The target is a putative nucleotidyltransferase from Halanaerobium: MSKKYPLLFKDSKKEEKEKRRQEALTKAKEAAKVLKEKYKAEKVVLFGSVLDQDRFYLRSDVDLAVFGLKDELFYKAYAEVMNILSGFEVDLLDYKECRESFKKEIKERGVEL

The starting antibody Fv, its heavy (H:) and light (L:) chains each numbered sequentially, is: VH: QVQLQESGPGLVKPSETLSLTCTVSGFSIKGFLLHWVRQAPGKGLEWLGVIFDSGSTSYNTPFTSRLTISVDTSKNQFSLKLSSVTAADTAVYYCAREKRRSFGHWGQGTLVTVSS VL: EIVLTQSPDFQSVTPKEKVTITCRASQSIRFHLHWYQQKPDQSPKLLIRHADVLTSGIPSRFSGSGSGTDFTLTINSLEAEDAATYYCQQGKEIPATFGQGTKLEIK

The predicted pose of the binder on its target:
Amino acid sequence: MSKKYPLLFKDSKKEEKEKRRQEALTKAKEAAKVLKEKYKAEKVVLFGSVLDQDRFYLRSDVDLAVFGLKDELFYKAYAEVMNILSGFEVDLLDYKECRESFKKEIKERGVEL
Amino acid sequence: QVQLQESGPGLVKPSETLSLTCTVSGFSIKGFLLHWVRQAPGKGLEWLGVIFDSGSTSYNTPFTSRLTISVDTSKNQFSLKLSSVTAADTAVYYCAREKRRSFGHWGQGTLVTVSS
Amino acid sequence: EIVLTQSPDFQSVTPKEKVTITCRASQSIRFHLHWYQQKPDQSPKLLIRHADVLTSGIPSRFSGSGSGTDFTLTINSLEAEDAATYYCQQGKEIPATFGQGTKLEIK
Repeated sequence: MSKKYPLLFKDSKKEEKEKRRQEALTKAKEAAKVLKEKYKAEKVVLFGSVLDQDRFYLRSDVDLAVFGLKDELFYKAYAEVMNILSGFEVDLLDYKECRESFKKEIKERGVEL
Repeated sequence: QVQLQESGPGLVKPSETLSLTCTVSGFSIKGFLLHWVRQAPGKGLEWLGVIFDSGSTSYNTPFTSRLTISVDTSKNQFSLKLSSVTAADTAVYYCAREKRRSFGHWGQGTLVTVSS
Repeated sequence: EIVLTQSPDFQSVTPKEKVTITCRASQSIRFHLHWYQQKPDQSPKLLIRHADVLTSGIPSRFSGSGSGTDFTLTINSLEAEDAATYYCQQGKEIPATFGQGTKLEIK
């Protein structure tokens, strides 16, 4: 412990996590626009830890649920989303095929982009 | 119906190249990831590699110098070549279709024996 | 590379009993864990996707659970036809990897 710099030590880690979370939110909106406009997805929903500054760590995944994305386009769309969210681990989930617990979370706490 | 079928020689001599073809029907190979998996007699499943829609490939580390996976979209087929085989390459070889990171459709498998 | 370790390697079980098979990953794979059943001389059959999503046509006595590193396949009220080898597979990253298998026999 350094008595000279206790505040700087505490704040720098929390500030870094929040800056990264905000970057993820911005890039997720860009990815959602591409999914809807280029790949004709019906809608895109952000969910999971990225919505909660207390749960989003530096290595946390960015979770996106996509509705109405054609199966034959899924791989191409996922690759482009990963490029837009470069620097993050991204899970692009097909809503109709995801876990029931995720379906509930998406519907109740998700943010449509 | 989605079907995958492996074909090729059942017997290959040591040091030669093992060559297999997977013929698919009921779907176009564009838009799906196609994998090779093998299983030595009495042993578990071993992932070999994948070919992406772009035509690029990724191989399991022990096989990077010996394995080639390729696709012929006009024939709805993809292929495996494994060079410099030994008895350790004796296995049932499966082709499989990936969807959302799992393998929902598999071929019936073909046994390849490496023997003099 | 992500290593999957199954337990047990082998289990002999009386019909109608509950069976639990575990799969442990060497690092977090979140929910990207899939279960397969393989009977002698057959190709693997997908049972469970994404840790707990039952595949269409699979009996409801099969279920999956877990996230992160610890996963479980459960067979409630075992039937004779369930004698097989069971594998877990991670889909988090390439190379795809499988557990070593659990052979299940019926007494």

All structures and outcomes here are computed predictions, and none has been confirmed by experiment.

The first mutant carries L:Arg30Gly in CDR-L1, where the arginine lies against target Asp61 and forms salt bridges with Asp61, Asp63 and Asp91. It is predicted to bind more weakly than the starting design, which remains the running best. No reliable pose emerges, but glycine probably leaves this acidic cluster without its main partner.

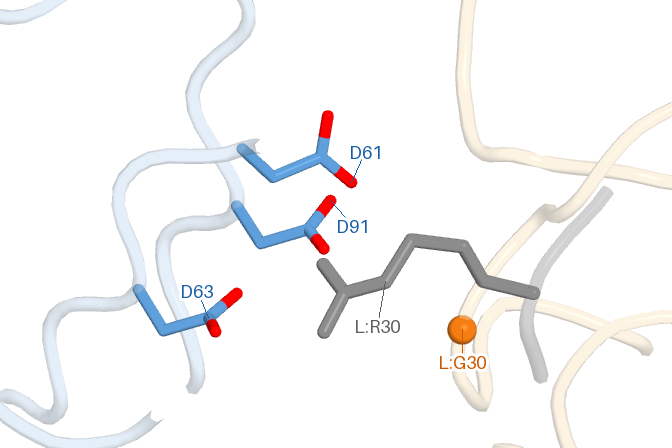
L:Arg30Gly, with the old side chain in gray, the new residue in orange, and target Asp61, Asp63 and Asp91 in blue. Throughout, dashed lines are the polar contacts of just the one model drawn; the text counts only contacts that most of the models share.

L:Asp52Ser replaces a CDR-L2 aspartate that rests against target Arg99 and pairs with its charge. Predicted binding weakens. The serine cannot be placed with confidence, though loss of the salt bridge is a likely cause.

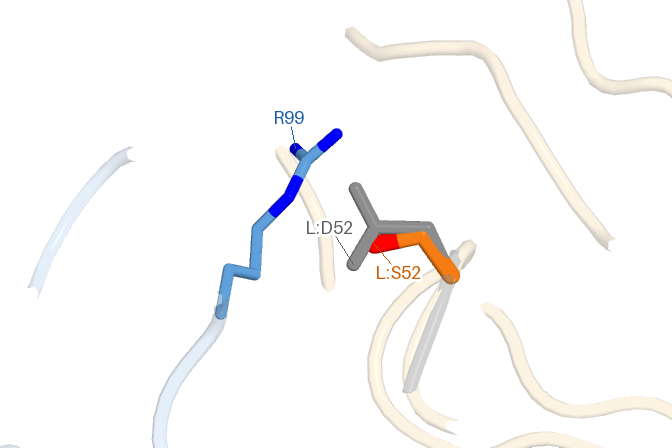
L:Asp52Ser beside target Arg99, overlaid on the earlier design's pose.

In CDR-L1, L:His32Lys changes a histidine that hydrogen bonds to target Asp91. This mutant is predicted to bind more weakly than the running best. Its geometry is uncertain; despite a complementary charge, the long, flexible lysine may fail to reproduce the ring's hydrogen bond.

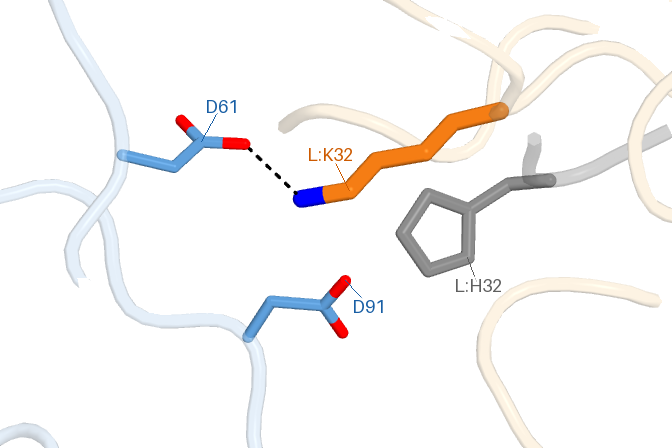
L:His32Lys with target Asp61 and Asp91.

H:Gly31Ala and L:Asp52Asn together alter a CDR-H1 glycine that grazes target Asp71 and Glu72 and the aspartate paired with target Arg99. The pair is predicted to bind more weakly, with no dependable pose. Asparagine keeps the aspartate's size without its charge, which could explain the loss, although the alanine may contribute.

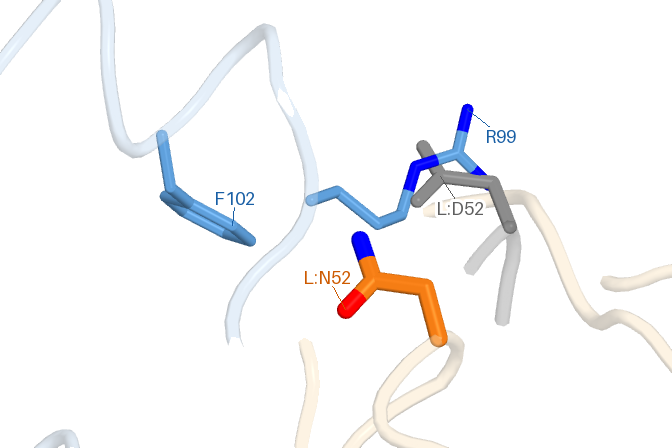
L:Asp52Asn with target Arg99 and Phe102.

H:Arg101Met changes a CDR-H3 arginine that only brushes target Tyr78. The prediction is for weaker binding. The methionine's placement is unresolved, and so marginal an original contact does not explain the result.

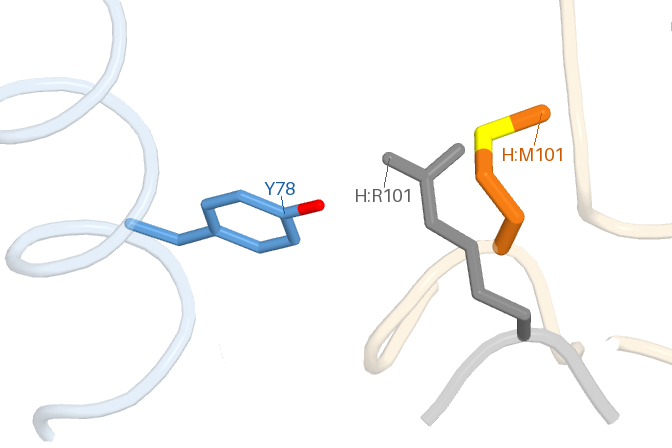
H:Arg101Met beside target Tyr78.

L:Arg30Tyr and L:Asp52Trp put aromatic rings in place of the residues that pair with the target's aspartate cluster and Arg99, respectively. This combination is predicted to bind more weakly. Its contacts are uncertain, and either the lost charge pairs or the added bulk could be responsible.

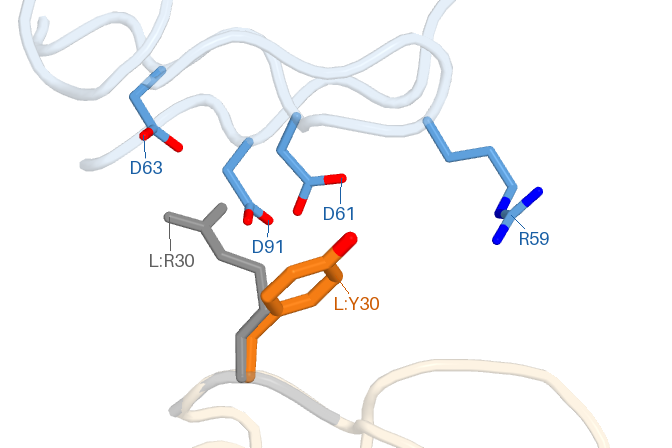
L:Arg30Tyr overlaid on the earlier design's pose, with target Arg59, Asp61, Asp63 and Asp91.

The next mutant combines L:His32Phe, at the hydrogen bond to target Asp91, with L:Asp52Glu, at the salt bridge to target Arg99. Binding is predicted to be weaker, and no trustworthy pose results. Phenylalanine cannot make the histidine's hydrogen bond, and glutamate may carry its charge too far out, but the two effects cannot be separated.

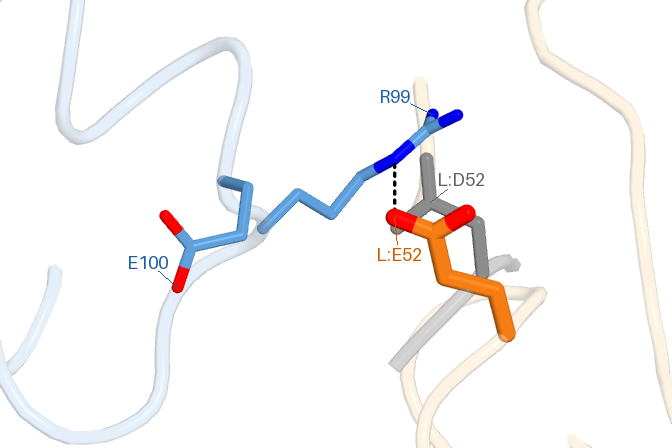
L:Asp52Glu with target Arg99 and Glu100.

In CDR-H3, H:Lys99Arg replaces a lysine that forms a salt bridge with target Asp71. The mutant is predicted to bind more weakly. Its arrangement is unclear, but since the charge is retained, the broader guanidinium group may simply fit less well.

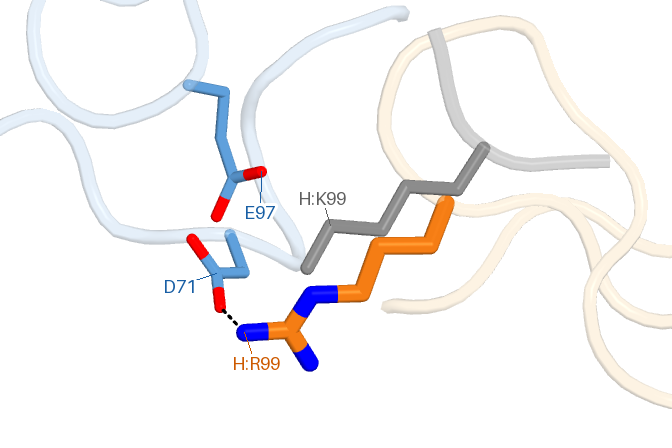
H:Lys99Arg with target Asp71 and Glu97.

H:Arg100Lys alters the neighboring arginine, which forms salt bridges with target Asp71 and Asp94, lies against Phe74, Asp94 and Glu97, and sits near the like charge of Lys96. Weaker binding is predicted, without a settled pose. Lysine plausibly retains the repulsion from target Lys96 while offering fewer hydrogen bonds.

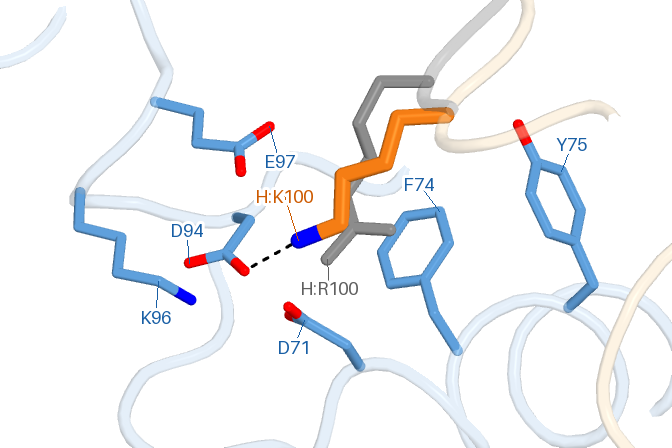
H:Arg100Lys among target Asp71, Phe74, Asp94, Lys96 and Glu97.

H:Gly31Arg, at the fringe of target Asp71 and Glu72, is paired with L:Arg30Lys, at the target's aspartate cluster. The mutant is predicted to bind more weakly than the running best, still the starting design. Neither new residue is reliably located. Lysine may span three carboxylates less well than arginine does, or the heavy-chain site may not tolerate a large side chain.

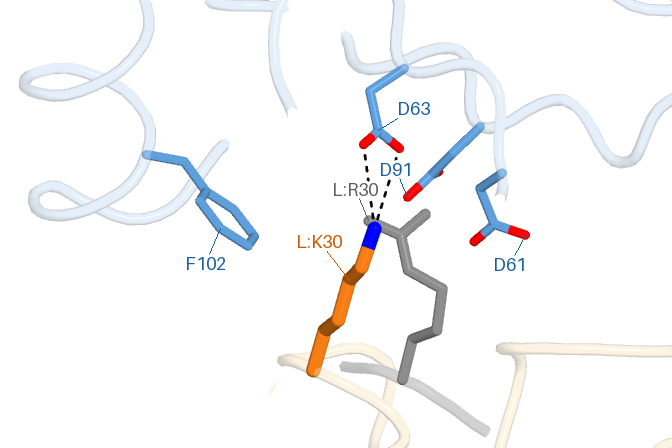
L:Arg30Lys with target Asp61, Asp63, Asp91 and Phe102.

In CDR-L3, L:Lys92Arg replaces a lysine salt-bridged to target Glu89. This mutant is predicted to bind more tightly and becomes the running best. The arginine pairs instead with target Asp61 and Asp91, joining L:Arg30 at the acidic cluster. Its forked guanidinium group probably helps by engaging two carboxylates at once.

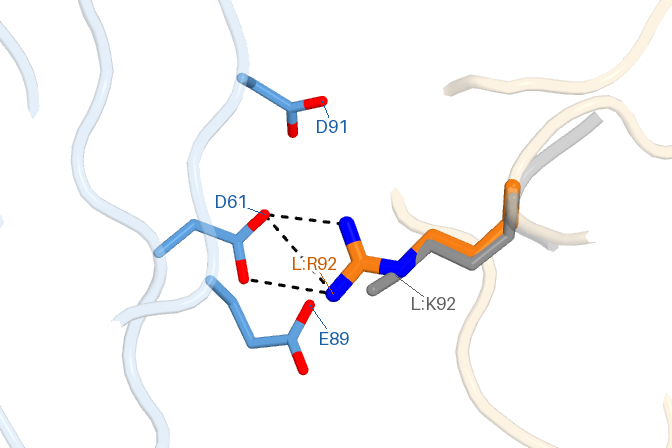
L:Lys92Arg with target Asp61, Glu89 and Asp91.

On that background, H:Glu98Trp changes a CDR-H3 residue that skims target Tyr75, and L:His50Tyr a CDR-L2 residue in faint contact with target Glu97 and Arg99. Predicted binding is weaker, and neither change is kept. The pose is doubtful; larger rings may crowd the interface, but the original contacts offer little explanation.

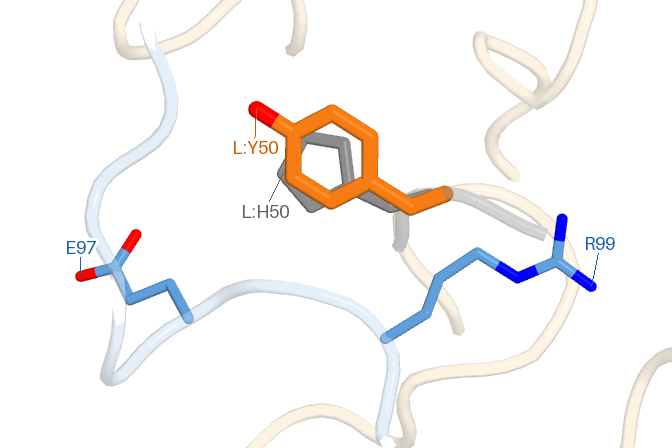
L:His50Tyr with target Glu97 and Arg99.

H:Gly31Glu comes together with H:Arg101Val. In the running best, the glycine lightly contacts target Glu72 and Tyr75, while the arginine now leans on target Tyr78, hydrogen bonds to it and forms a salt bridge with Asp91. The mutant is predicted to bind far more weakly and cannot be positioned reliably. Valine, like methionine earlier, lacks the polar end those bonds need, though a glutamate near target Glu72 could also be unfavorable.

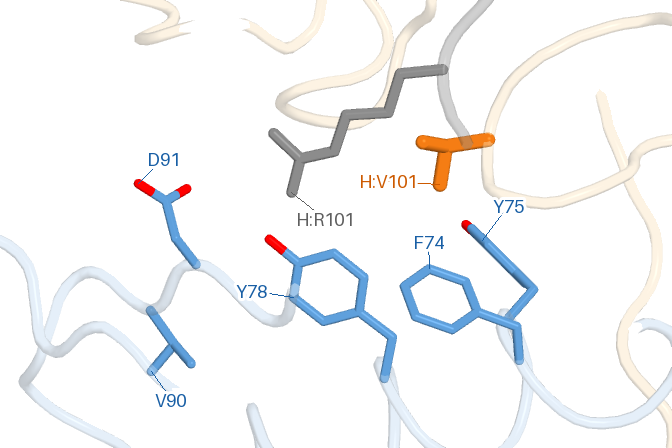
H:Arg101Val with target Phe74, Tyr75, Tyr78, Val90 and Asp91.

H:Arg100Lys recurs, now in the presence of L:Arg92. Here the heavy-chain arginine pairs with target Asp71 and Asp94, rests on Phe74 and Asp94, and remains close to Lys96. Much weaker binding is predicted. No firm contacts can be assigned, but the result again suggests that positive charge alone does not satisfy this site.

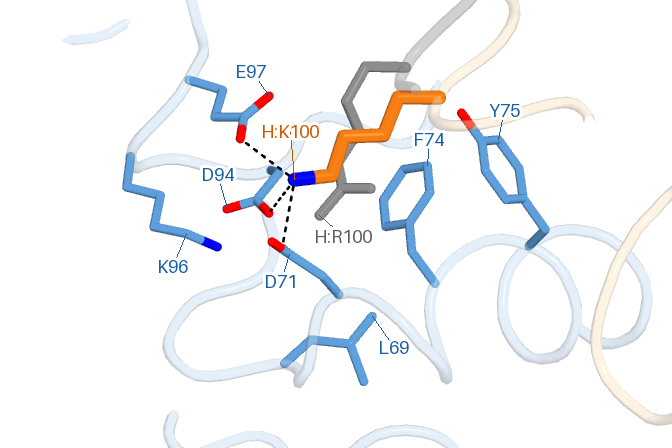
H:Arg100Lys among target Leu69, Asp71, Phe74, Asp94 and Lys96.

H:Leu33Val shortens a CDR-H1 leucine lying on target Tyr75, while L:Phe31Trp enlarges a CDR-L1 ring nestled against target Leu93, Arg99 and Phe102. This mutant is predicted to bind far more weakly than the running best. With its pose uncertain, lost packing at the valine and crowding at the tryptophan are both possible causes.

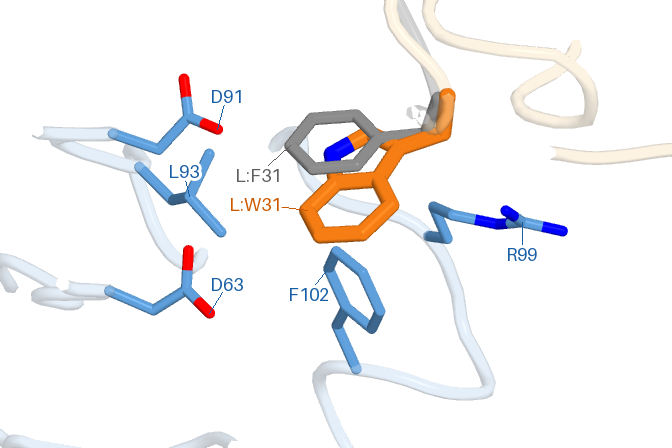
L:Phe31Trp overlaid on the earlier design's pose, with target Asp63, Asp91, Leu93, Arg99 and Phe102.

H:Arg100Gln puts a neutral amide in place of the arginine that bridges target Asp71 and Asp94 near Lys96. The mutant is predicted to bind far more tightly and becomes the running best. The glutamine fits against target Phe74 and Glu97, hydrogen bonds to the Asp94 backbone, and uses its own backbone to bond with Tyr75. H:Lys99 also comes to lie against target Glu97, although this brings it near the like charge of Lys96. Position H:100 seems to favor neutral hydrogen bonding over a positive charge beside target Lys96, which would also fit both lysine results.

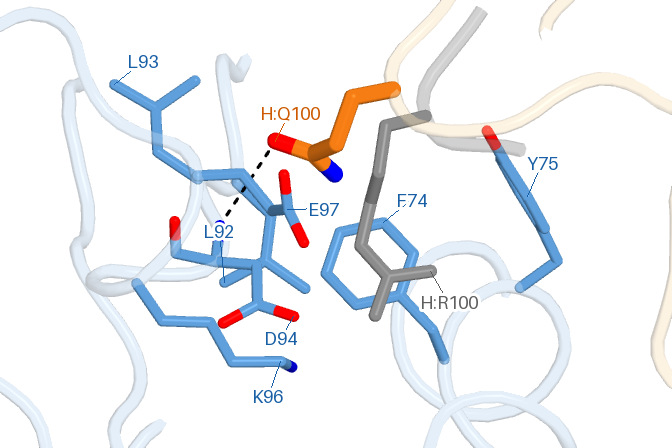
H:Arg100Gln among target Phe74, Tyr75, Asp94, Lys96 and Glu97.

H:Leu33Trp changes the leucine on target Tyr75, and L:Arg49Asn a framework arginine salt-bridged to target Glu97. Predicted binding is much weaker, so neither is carried forward. The tryptophan still lies on Tyr75, but the asparagine has no stable contact, and H:Gln100 loses its packing against Glu97. New contacts appear: a salt bridge from H:Asp53 to target Lys76, and backbone hydrogen bonds from H:Arg101 to target Tyr75 and from L:Gly66 to target Arg99. The loosened hold on Glu97 may outweigh these, though the tryptophan's bulk could share the blame.

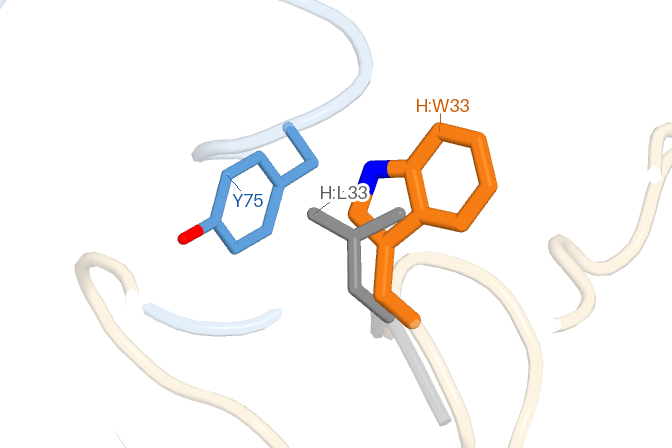
H:Leu33Trp beside target Tyr75.

H:Thr57Ser in CDR-H2 and L:Thr55Glu in CDR-L2 replace two threonines with no consistent target contact. This mutant is predicted to bind more tightly and becomes the running best. Neither new residue engages the target steadily, yet L:Phe31 gains packing against target Asp91, L:His50 settles against target Arg99, and L:Arg49 hydrogen bonds to the backbone of target Glu97. H:Glu98 loses a hydrogen bond to target Tyr75, while H:Lys99 gives up both its salt bridge to target Asp71 and its proximity to Lys96. The benefit is presumably indirect and cannot be assigned to either change alone.

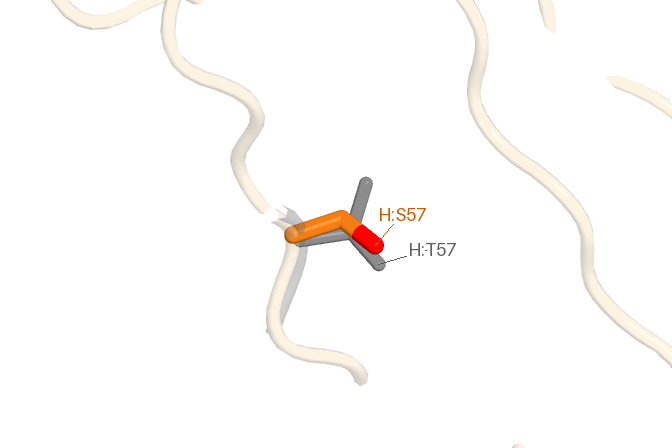
H:Thr57Ser, with no target residue close enough to be drawn.

The best design overall carries L:Lys92Arg, H:Arg100Gln, H:Thr57Ser and L:Thr55Glu. It is predicted to bind far more tightly than the start, with moderate confidence in the modelled interface. Its sequence is: VH: QVQLQESGPGLVKPSETLSLTCTVSGFSIKGFLLHWVRQAPGKGLEWLGVIFDSGSSSYNTPFTSRLTISVDTSKNQFSLKLSSVTAADTAVYYCAREKQRSFGHWGQGTLVTVSS VL: EIVLTQSPDFQSVTPKEKVTITCRASQSIRFHLHWYQQKPDQSPKLLIRHADVLESGIPSRFSGSGSGTDFTLTINSLEAEDAATYYCQQGREIPATFGQGTKLEIK

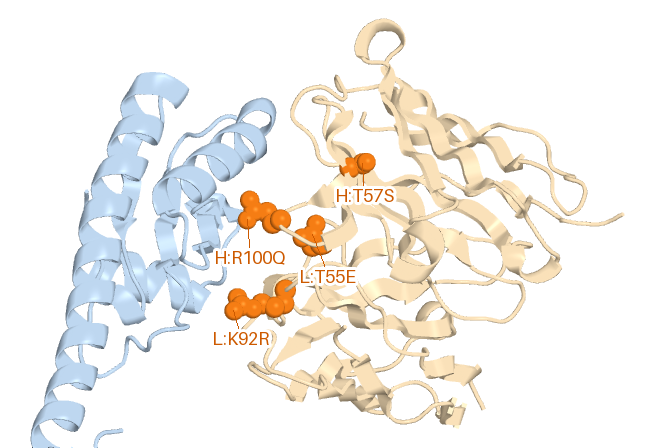
The final complex, with the target in pale blue, the binder in pale orange, and side chains that differ from the start as orange spheres.

The predictions favor a light chain that complements the target's charges. Arginines at L:30 and L:92 meet the cluster of target Asp61, Asp63 and Asp91, supported by a hydrogen bond from L:His32. L:Asp52 pairs with target Arg99, and L:Arg49 joins H:Lys99 at target Glu97. Hydrophobic packing comes from L:Phe31 against target Leu93 and Phe102, and from H:Leu33 and H:Phe52 against target Tyr75. In CDR-H3, the preferred residues are a neutral, hydrogen-bonding glutamine at H:100 and an arginine at H:101 beside target Tyr78.

The predictions disfavor removing the charge at L:30, L:52 or H:101, placing a positive charge at H:100, and putting lysine at L:32. Larger aromatic residues also fare poorly, although they appear only alongside other changes. Lysine and arginine are not interchangeable against this target: modelled binding is tighter with arginine at L:92 but with lysine at H:99.